Interviewer: The target is a DUF952 domain-containing protein from Actinomycetes.

Target sequence: MIYHLAEPADWEQAHDSGAYDSSTRGIRLEQQGFIHACKDHDQLKRVAQTIYADKPQLLLLTMDEEKLEAAGLEVRYEPGDSRDPNSEVFPHIYGGAIPLDLIECERYQA

Starting minibinder: SRRERREILRELLELLREIDALREAAPYRDPEEVLEALREIRRRVRREKRRVGESDEDLSIFLGYLNNIIDHIRRRYVDNR

Co-folded model of the target and the binder:
Amino acid sequence: MIYHLAEPADWEQAHDSGAYDSSTRGIRLEQQGFIHACKDHDQLKRVAQTIYADKPQLLLLTMDEEKLEAAGLEVRYEPGDSRDPNSEVFPHIYGGAIPLDLIECERYQA
Amino acid sequence: SRRERREILRELLELLREIDALREAAPYRDPEEVLEALREIRRRVRREKRRVGESDEDLSIFLGYLNNIIDHIRRRYVDNR
């Protein structure tokens, strides 16, 4: 399982299109080239406490890597800082928007 | 210190808001003006990185995110011109 923090508006937009395409804080998949994710709950909590420290309401999206791969998406584990190859590694989801039936959604509880 | 860490986090959030504003304005500005704004923001990010050091893994995540956004804006609105 890998995880993603979503803003509610981006999740609602995904229902209109049938697929989720937000990466982080309003940056879209087409701009970033991938959707950012977290490998575990510890990594997710640290992202919530930093990058989303000013956001009071977030959604937790949970995805199965094997099901993503079976659907033709690719999960790559890459450094989180593009300027530092030794930075902490995060899963990045390549290949397109994520169909909603591959995503479990719930409220994020810190 | 805990107080210093909180101050750095506040300053990184302020930088993020400035970057968000620049990203929204970038399509409508001269690429040279966007580039100069990005250079100023990157100088501030490097200054905060020196304050964080290597021991704070959580703030290092935030700094990496800021670097990625700066690079994205440069590629899309400066280099792609």

Designer: All the structures and changes in binding we discuss are computed predictions, not measurements.

Interviewer: The first round puts valine in place of the binder's His72, in helix 3. What happens?

Designer: It is predicted to bind much better and becomes the working design. Histidine touches the target's Gln31 and hydrogen-bonds to its backbone. Valine gives up that bond but rests against both Gln31 and Gln32, so a compact nonpolar group seems to fit better.

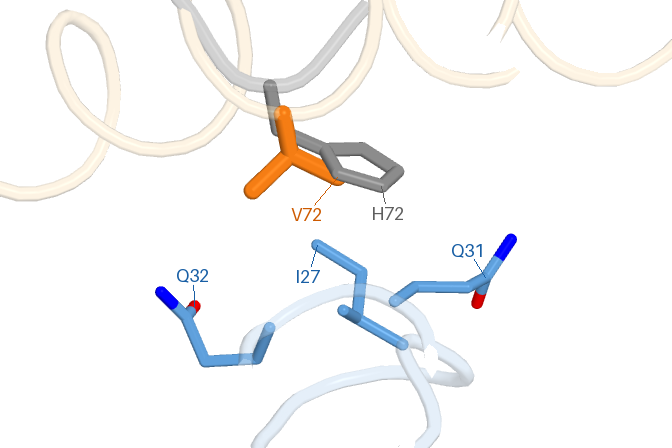
Valine in place of His72 near target Ile27, Gln31 and Gln32, with the old side chain gray, the new orange and the target blue. These views use one predicted model apiece and draw its polar contacts as dashes; the text counts only contacts that most of the models share.

Interviewer: What about aspartate in place of Glu57 and glycine in place of Ile61, both in helix 3?

Designer: Predicted binding is about the same, so neither is kept. Position 57 loses a faint contact with target Arg46, and position 61 stops packing against target Arg46 and Phe90. Those contacts appear dispensable.

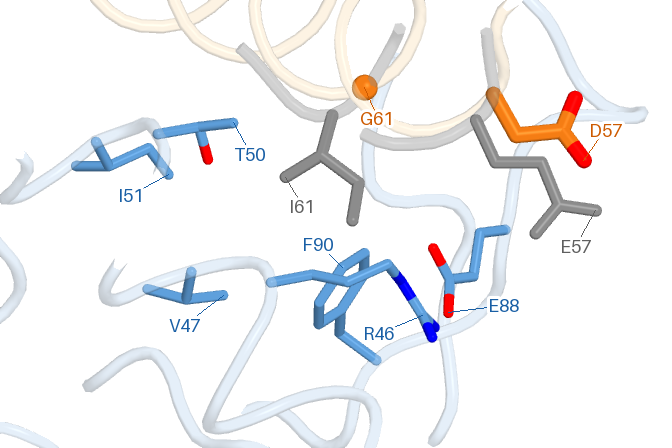
Aspartate 57 and glycine 61 with target Arg46, Thr50 and Phe90.

Interviewer: And phenylalanine in place of Tyr77, late in helix 3?

Designer: The prediction hardly moves, and tyrosine stays. It only grazes target Gln31, and phenylalanine makes no lasting contact, so the hydroxyl probably matters little.

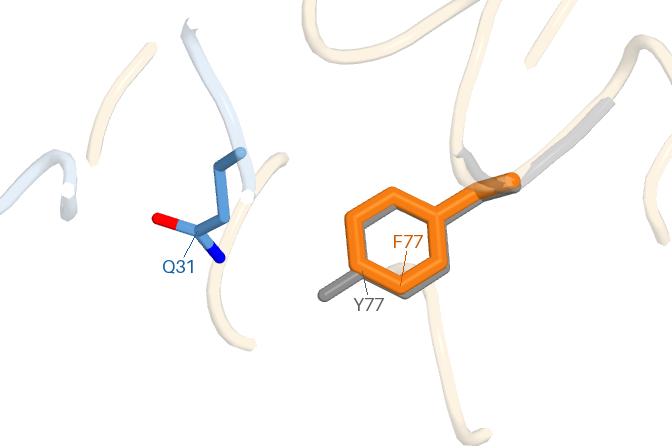
Phenylalanine in place of Tyr77 near target Gln31.

Interviewer: Next come phenylalanine in place of Leu12, in helix 1, and glutamate in place of Asp58, in helix 3.

Designer: The pair is predicted to bind better, and both carry forward. Phenylalanine reaches target Thr50, where leucine had no stable contact. Position 58 moves from target Arg46 to Thr50, while binder Glu57 forms a salt bridge with Arg46. Longer reach may help, but the credit cannot be divided.

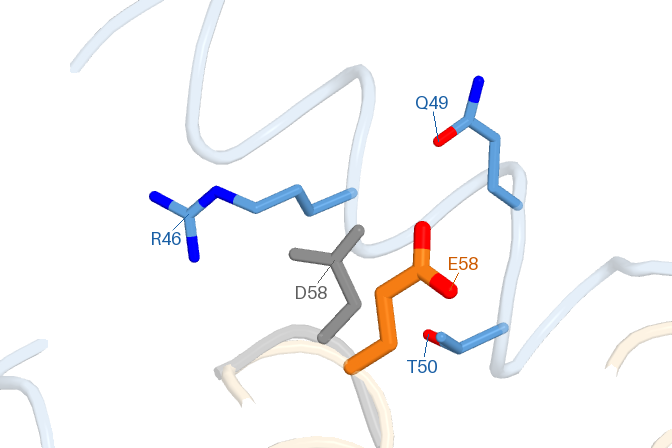
Glutamate in place of Asp58 with target Arg46, Gln49 and Thr50.

Interviewer: How about tyrosine in place of Asn67 and histidine in place of Arg75, both in helix 3?

Designer: Binding is predicted to stay level, and neither is adopted. Tyrosine still touches target Arg83 but loses asparagine's hydrogen bonds to it and to Asp81. Histidine loses arginine's bond to the target's Gln31 backbone. The binder also shifts, and new helix 1 contacts may compensate.

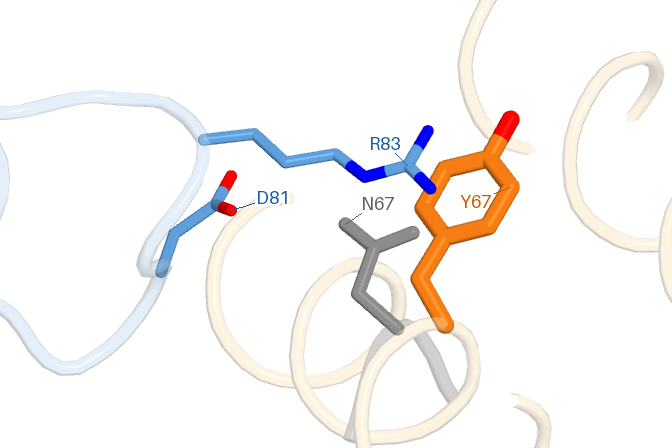
Tyrosine in place of Asn67 with target Asp81 and Arg83.

Interviewer: What does alanine in place of Asn68, next along that helix, do?

Designer: That design is predicted to bind far worse and is dropped. Asparagine hydrogen-bonds to target Gln32, whereas alanine makes no lasting contact, and the binder settles differently. A polar group here may help seat the helix.

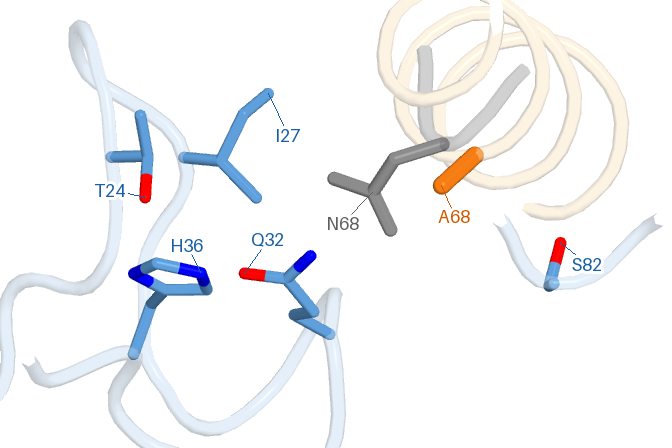
Alanine in place of Asn68 with target Ile27, Gln32 and His36.

Interviewer: And tyrosine in place of Asn67 on its own?

Designer: It is predicted to bind worse, so asparagine stays. The hydrogen bonds to target Asp81 and Arg83 vanish again, as does binder Asp71's bond to target Ser82. This polar loop seems to suit a small amide, though the earlier pairing suggests the cost can be offset.

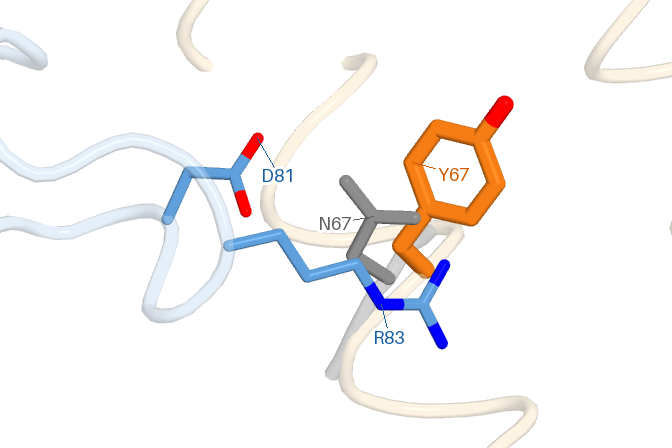
The lone tyrosine substitution at 67 with target Asp81 and Arg83.

Interviewer: What about valine in place of Ile61?

Designer: Predicted binding holds steady, and isoleucine remains. As the binder shifts, valine keeps target Phe90 but exchanges Arg46 and Ile51 for Gly80 and Asp81. As with glycine, bulk here looks optional.

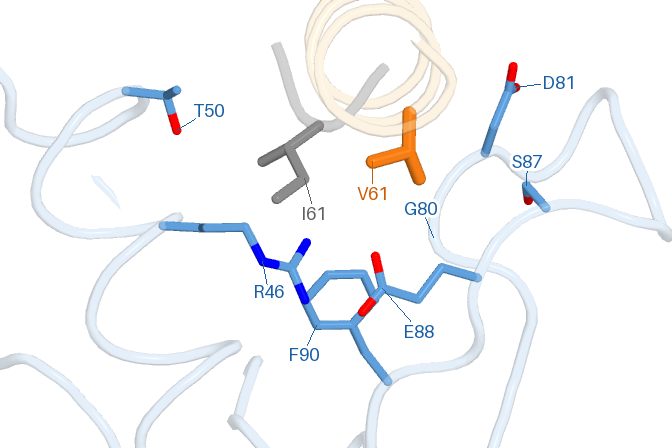
Valine in place of Ile61 with target Arg46, Gly80, Asp81 and Phe90.

Interviewer: In helix 1, take glutamine in place of Asp20 and lysine in place of Arg23.

Designer: Together they are predicted to bind much worse, and both are discarded. Aspartate's salt bridge to target Arg25 disappears, with glutamine merely brushing Gly26 and Gln31. Position 23 swaps a hydrogen bond to the Arg25 backbone for a salt bridge to target Glu30. The binder moves, suggesting the original pair helps position helix 1.

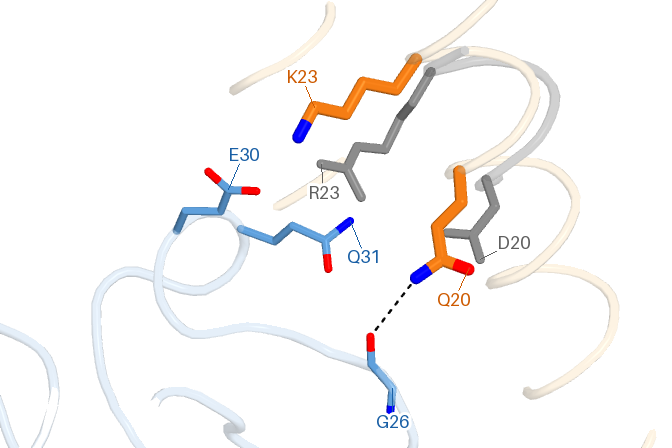
Glutamine 20 and lysine 23 with target Gly26, Glu30 and Gln31, the old binder overlaid on the new pose.

Interviewer: What follows from proline in place of Arg17, in helix 1, and glutamate in place of Arg76, in helix 3?

Designer: This version is predicted to bind better and becomes the working design. Glutamate hydrogen-bonds to target Gln31, which arginine only skimmed. Proline lightly touches target Asp54, where arginine had no stable contact. The new bond is a plausible cause, but proline can bend a helix, and helix 1's contacts rearrange too.

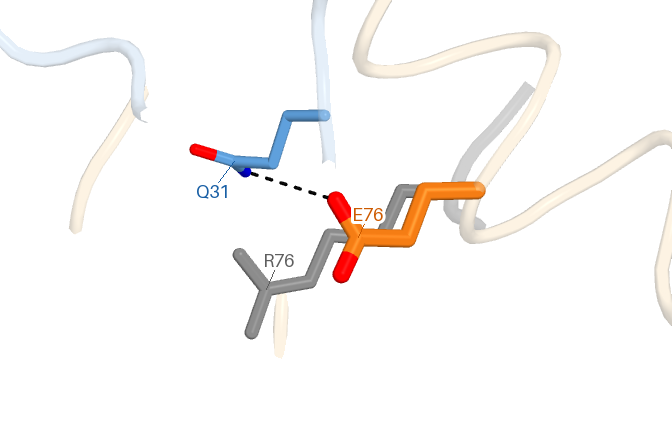
Glutamate in place of Arg76 with target Gln31.

Interviewer: How does serine in place of Asn68 fare?

Designer: There is no real change in predicted binding, and asparagine stays. Serine loses the bond to target Gln32, just grazing it and Ile27, so that bond looks nonessential. Polarity may explain why serine fares better than alanine, although the working design has changed in between.

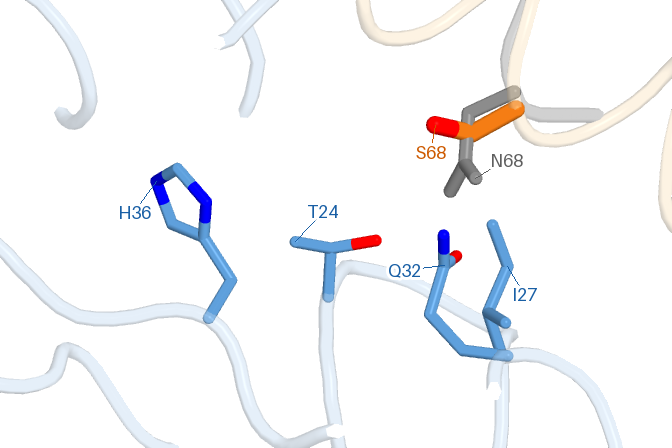
Serine in place of Asn68 with target Ile27, Gln32 and His36.

Interviewer: Now valine in place of Leu16, in helix 1, with aspartate in place of Glu57.

Designer: They are predicted to bind worse and are left behind. Valine keeps leucine's contact with target Arg25 but not Asp54. Aspartate retains the salt bridge to target Arg46 but sits near the like-charged Glu88. Lost reach or repulsion could be responsible.

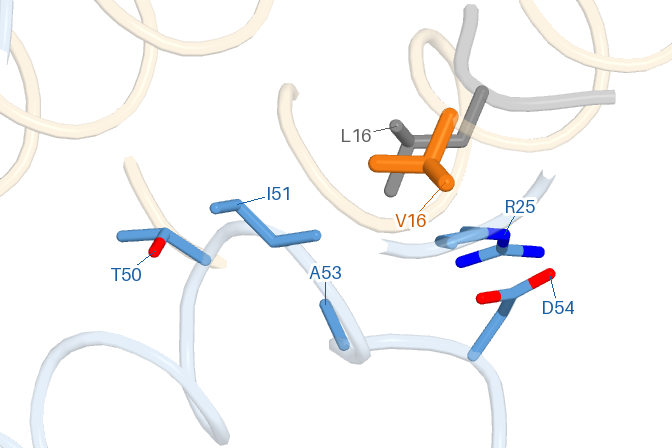
Valine in place of Leu16 with target Arg25, Ala53 and Asp54.

Interviewer: And lysine in place of Arg23 with proline in place of Glu57?

Designer: This combination is also predicted to bind worse, so it is dropped. Position 23 moves its backbone hydrogen bond from target Gly26 to Arg25, bringing two positive charges close. Proline touches target Arg46 but cannot form the salt bridge.

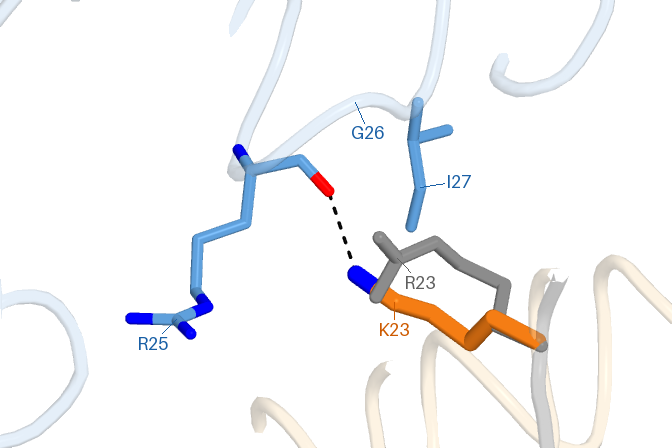
Lysine in place of Arg23 with target Arg25, Gly26 and Ile27.

Interviewer: What about lysine in place of Arg23 alone?

Designer: Again it is predicted to bind worse, and arginine stays. Lysine keeps both the packing and the backbone bond at target Gly26, and adds Ile27, so the contacts do not explain the loss.

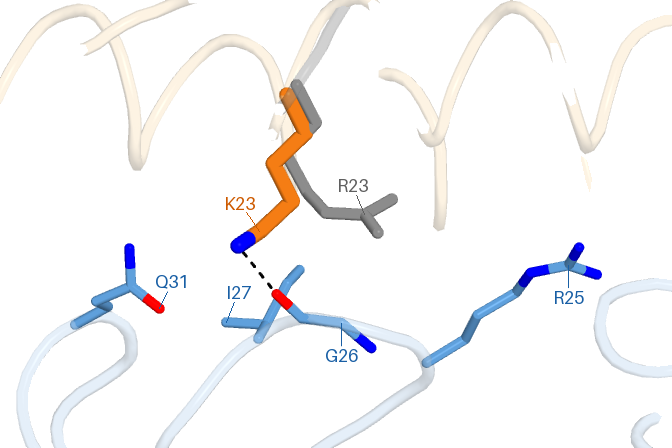
The lone lysine substitution at 23 with target Arg25, Gly26 and Ile27.

Interviewer: And proline in place of Glu57 alone?

Designer: Predicted binding is essentially unchanged, and glutamate remains. Packing against target Arg46 survives without the salt bridge, which therefore seems expendable. That points to lysine as the cause of their joint loss.

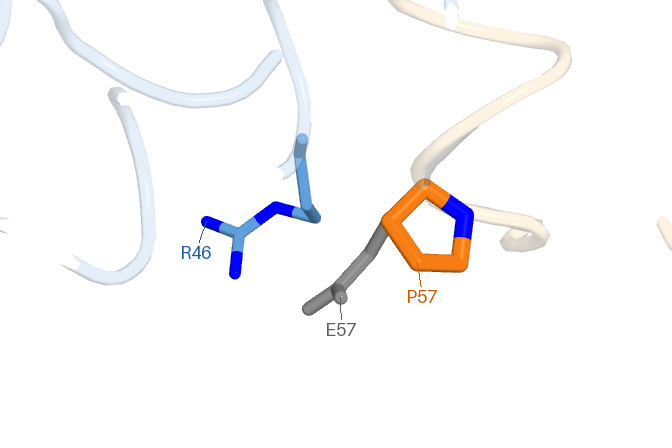
Proline in place of Glu57 with target Arg46.

Interviewer: What does leucine in place of Glu11, in helix 1, bring?

Designer: It is predicted to bind better and joins the working design. Neither residue has a stable target contact, so the effect is presumably indirect. Nearby, binder Phe12 regains target Thr50 and binder Leu16 regains target Ile51, though other packing against Thr50 is lost.

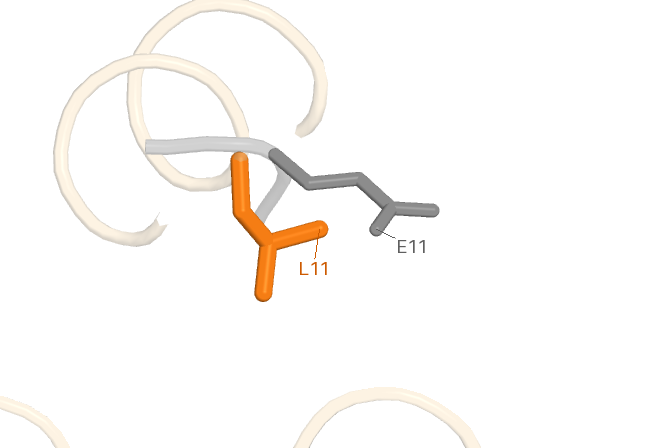
Leucine in place of Glu11, with no target residue close enough to draw.

Interviewer: Consider arginine in place of Glu57 and phenylalanine in place of Glu58.

Designer: The prediction is about even, so neither is kept. Arginine turns the salt bridge with target Arg46 into a meeting of like charges, while phenylalanine spreads beyond target Thr50 to Arg46 and Gln49. The effects may cancel, or both may be small.

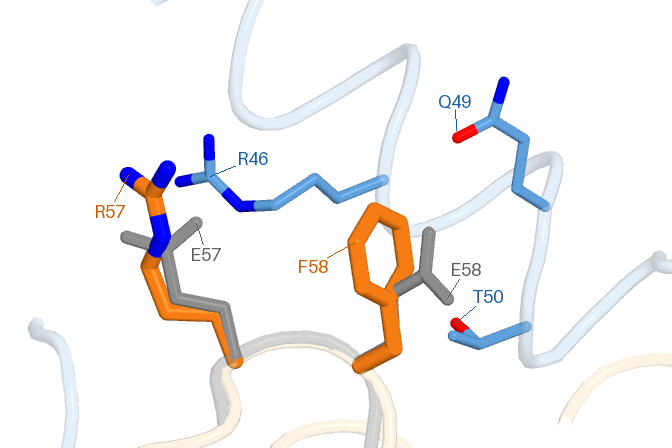
Arginine 57 and phenylalanine 58 with target Arg46, Gln49 and Thr50.

Interviewer: How about methionine in place of Arg23?

Designer: It is predicted to bind about as well, and arginine stays. Methionine lies against target Gly26 without a hydrogen bond. Neither that bond nor positive charge seems required, so lysine's penalty may come from its particular charged tip.

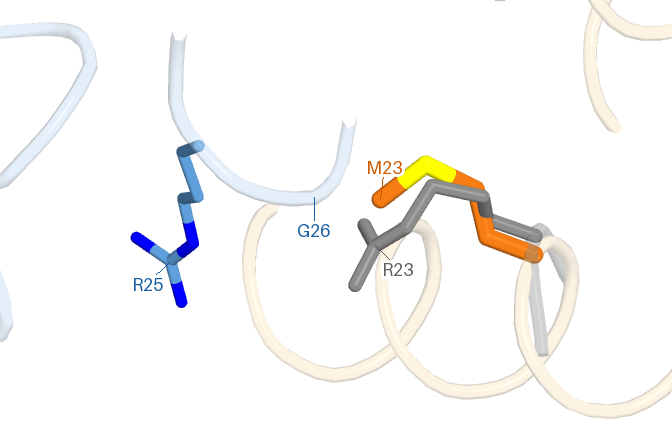
Methionine in place of Arg23 with target Arg25 and Gly26.

Interviewer: And isoleucine in place of Tyr65 with leucine in place of Ile69, in helix 3?

Designer: These are predicted to bind worse and are not kept. Isoleucine still touches target Thr24 and Ile51, but loses tyrosine's packing and backbone hydrogen bond at Arg25. Position 69 keeps target Ile27. Losing tyrosine is the likelier cause, though it is not isolated.

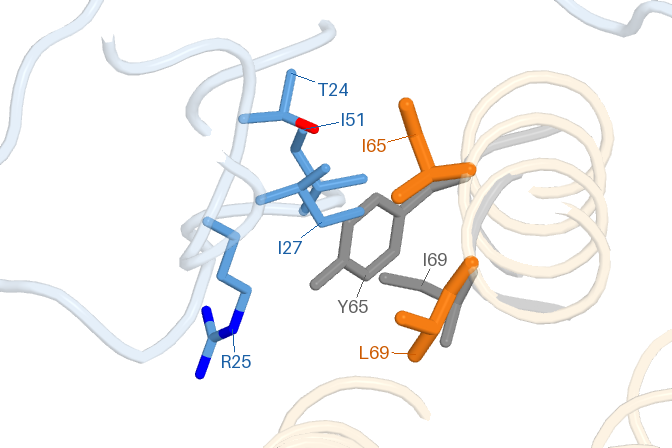
Isoleucine 65 and leucine 69 with target Thr24, Arg25, Ile27 and Ile51.

Interviewer: Which design comes out best overall?

Designer: The one carrying Leu11, Phe12, Pro17, Glu58, Val72 and Glu76. It is predicted to bind far better than the start, with a confidently modelled interface.

Final sequence: SRRERREILRLFLELLPEIDALREAAPYRDPEEVLEALREIRRRVRREKRRVGESDEELSIFLGYLNNIIDVIRREYVDNR

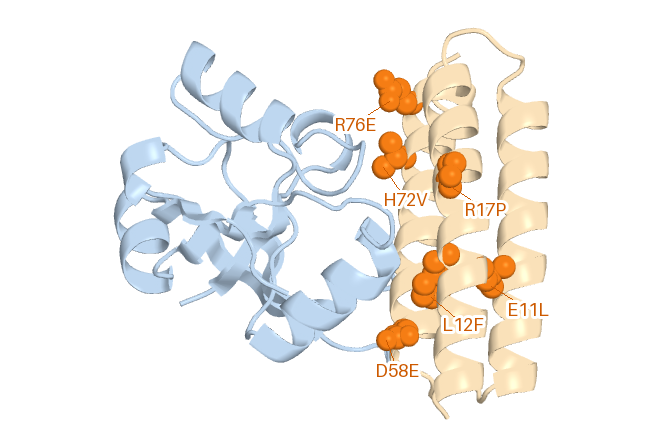
The final complex, with the target pale blue, the binder pale orange and the changed side chains as orange spheres.

Interviewer: So what does this target want from a binder?

Designer: In the binder's helix 3, the predictions favor compact, nonpolar Val72 against target Ile27 and Gln31, and small polar residues at 67 and 68, facing target Asp81 and Gln32. Leucine at 11 helps from outside the interface.

Evidence from paired substitutions is less certain. It favors Phe12 and Glu58 at target Thr50, Pro17 together with a Glu76 that bonds to target Gln31, and keeping Leu16, Asp20 and Tyr65 around target Arg25. Binder positions 57, 61 and 77 look tolerant.

The predictions argue against alanine at 68, tyrosine alone at 67, and lysine at 23, where arginine or methionine both serve.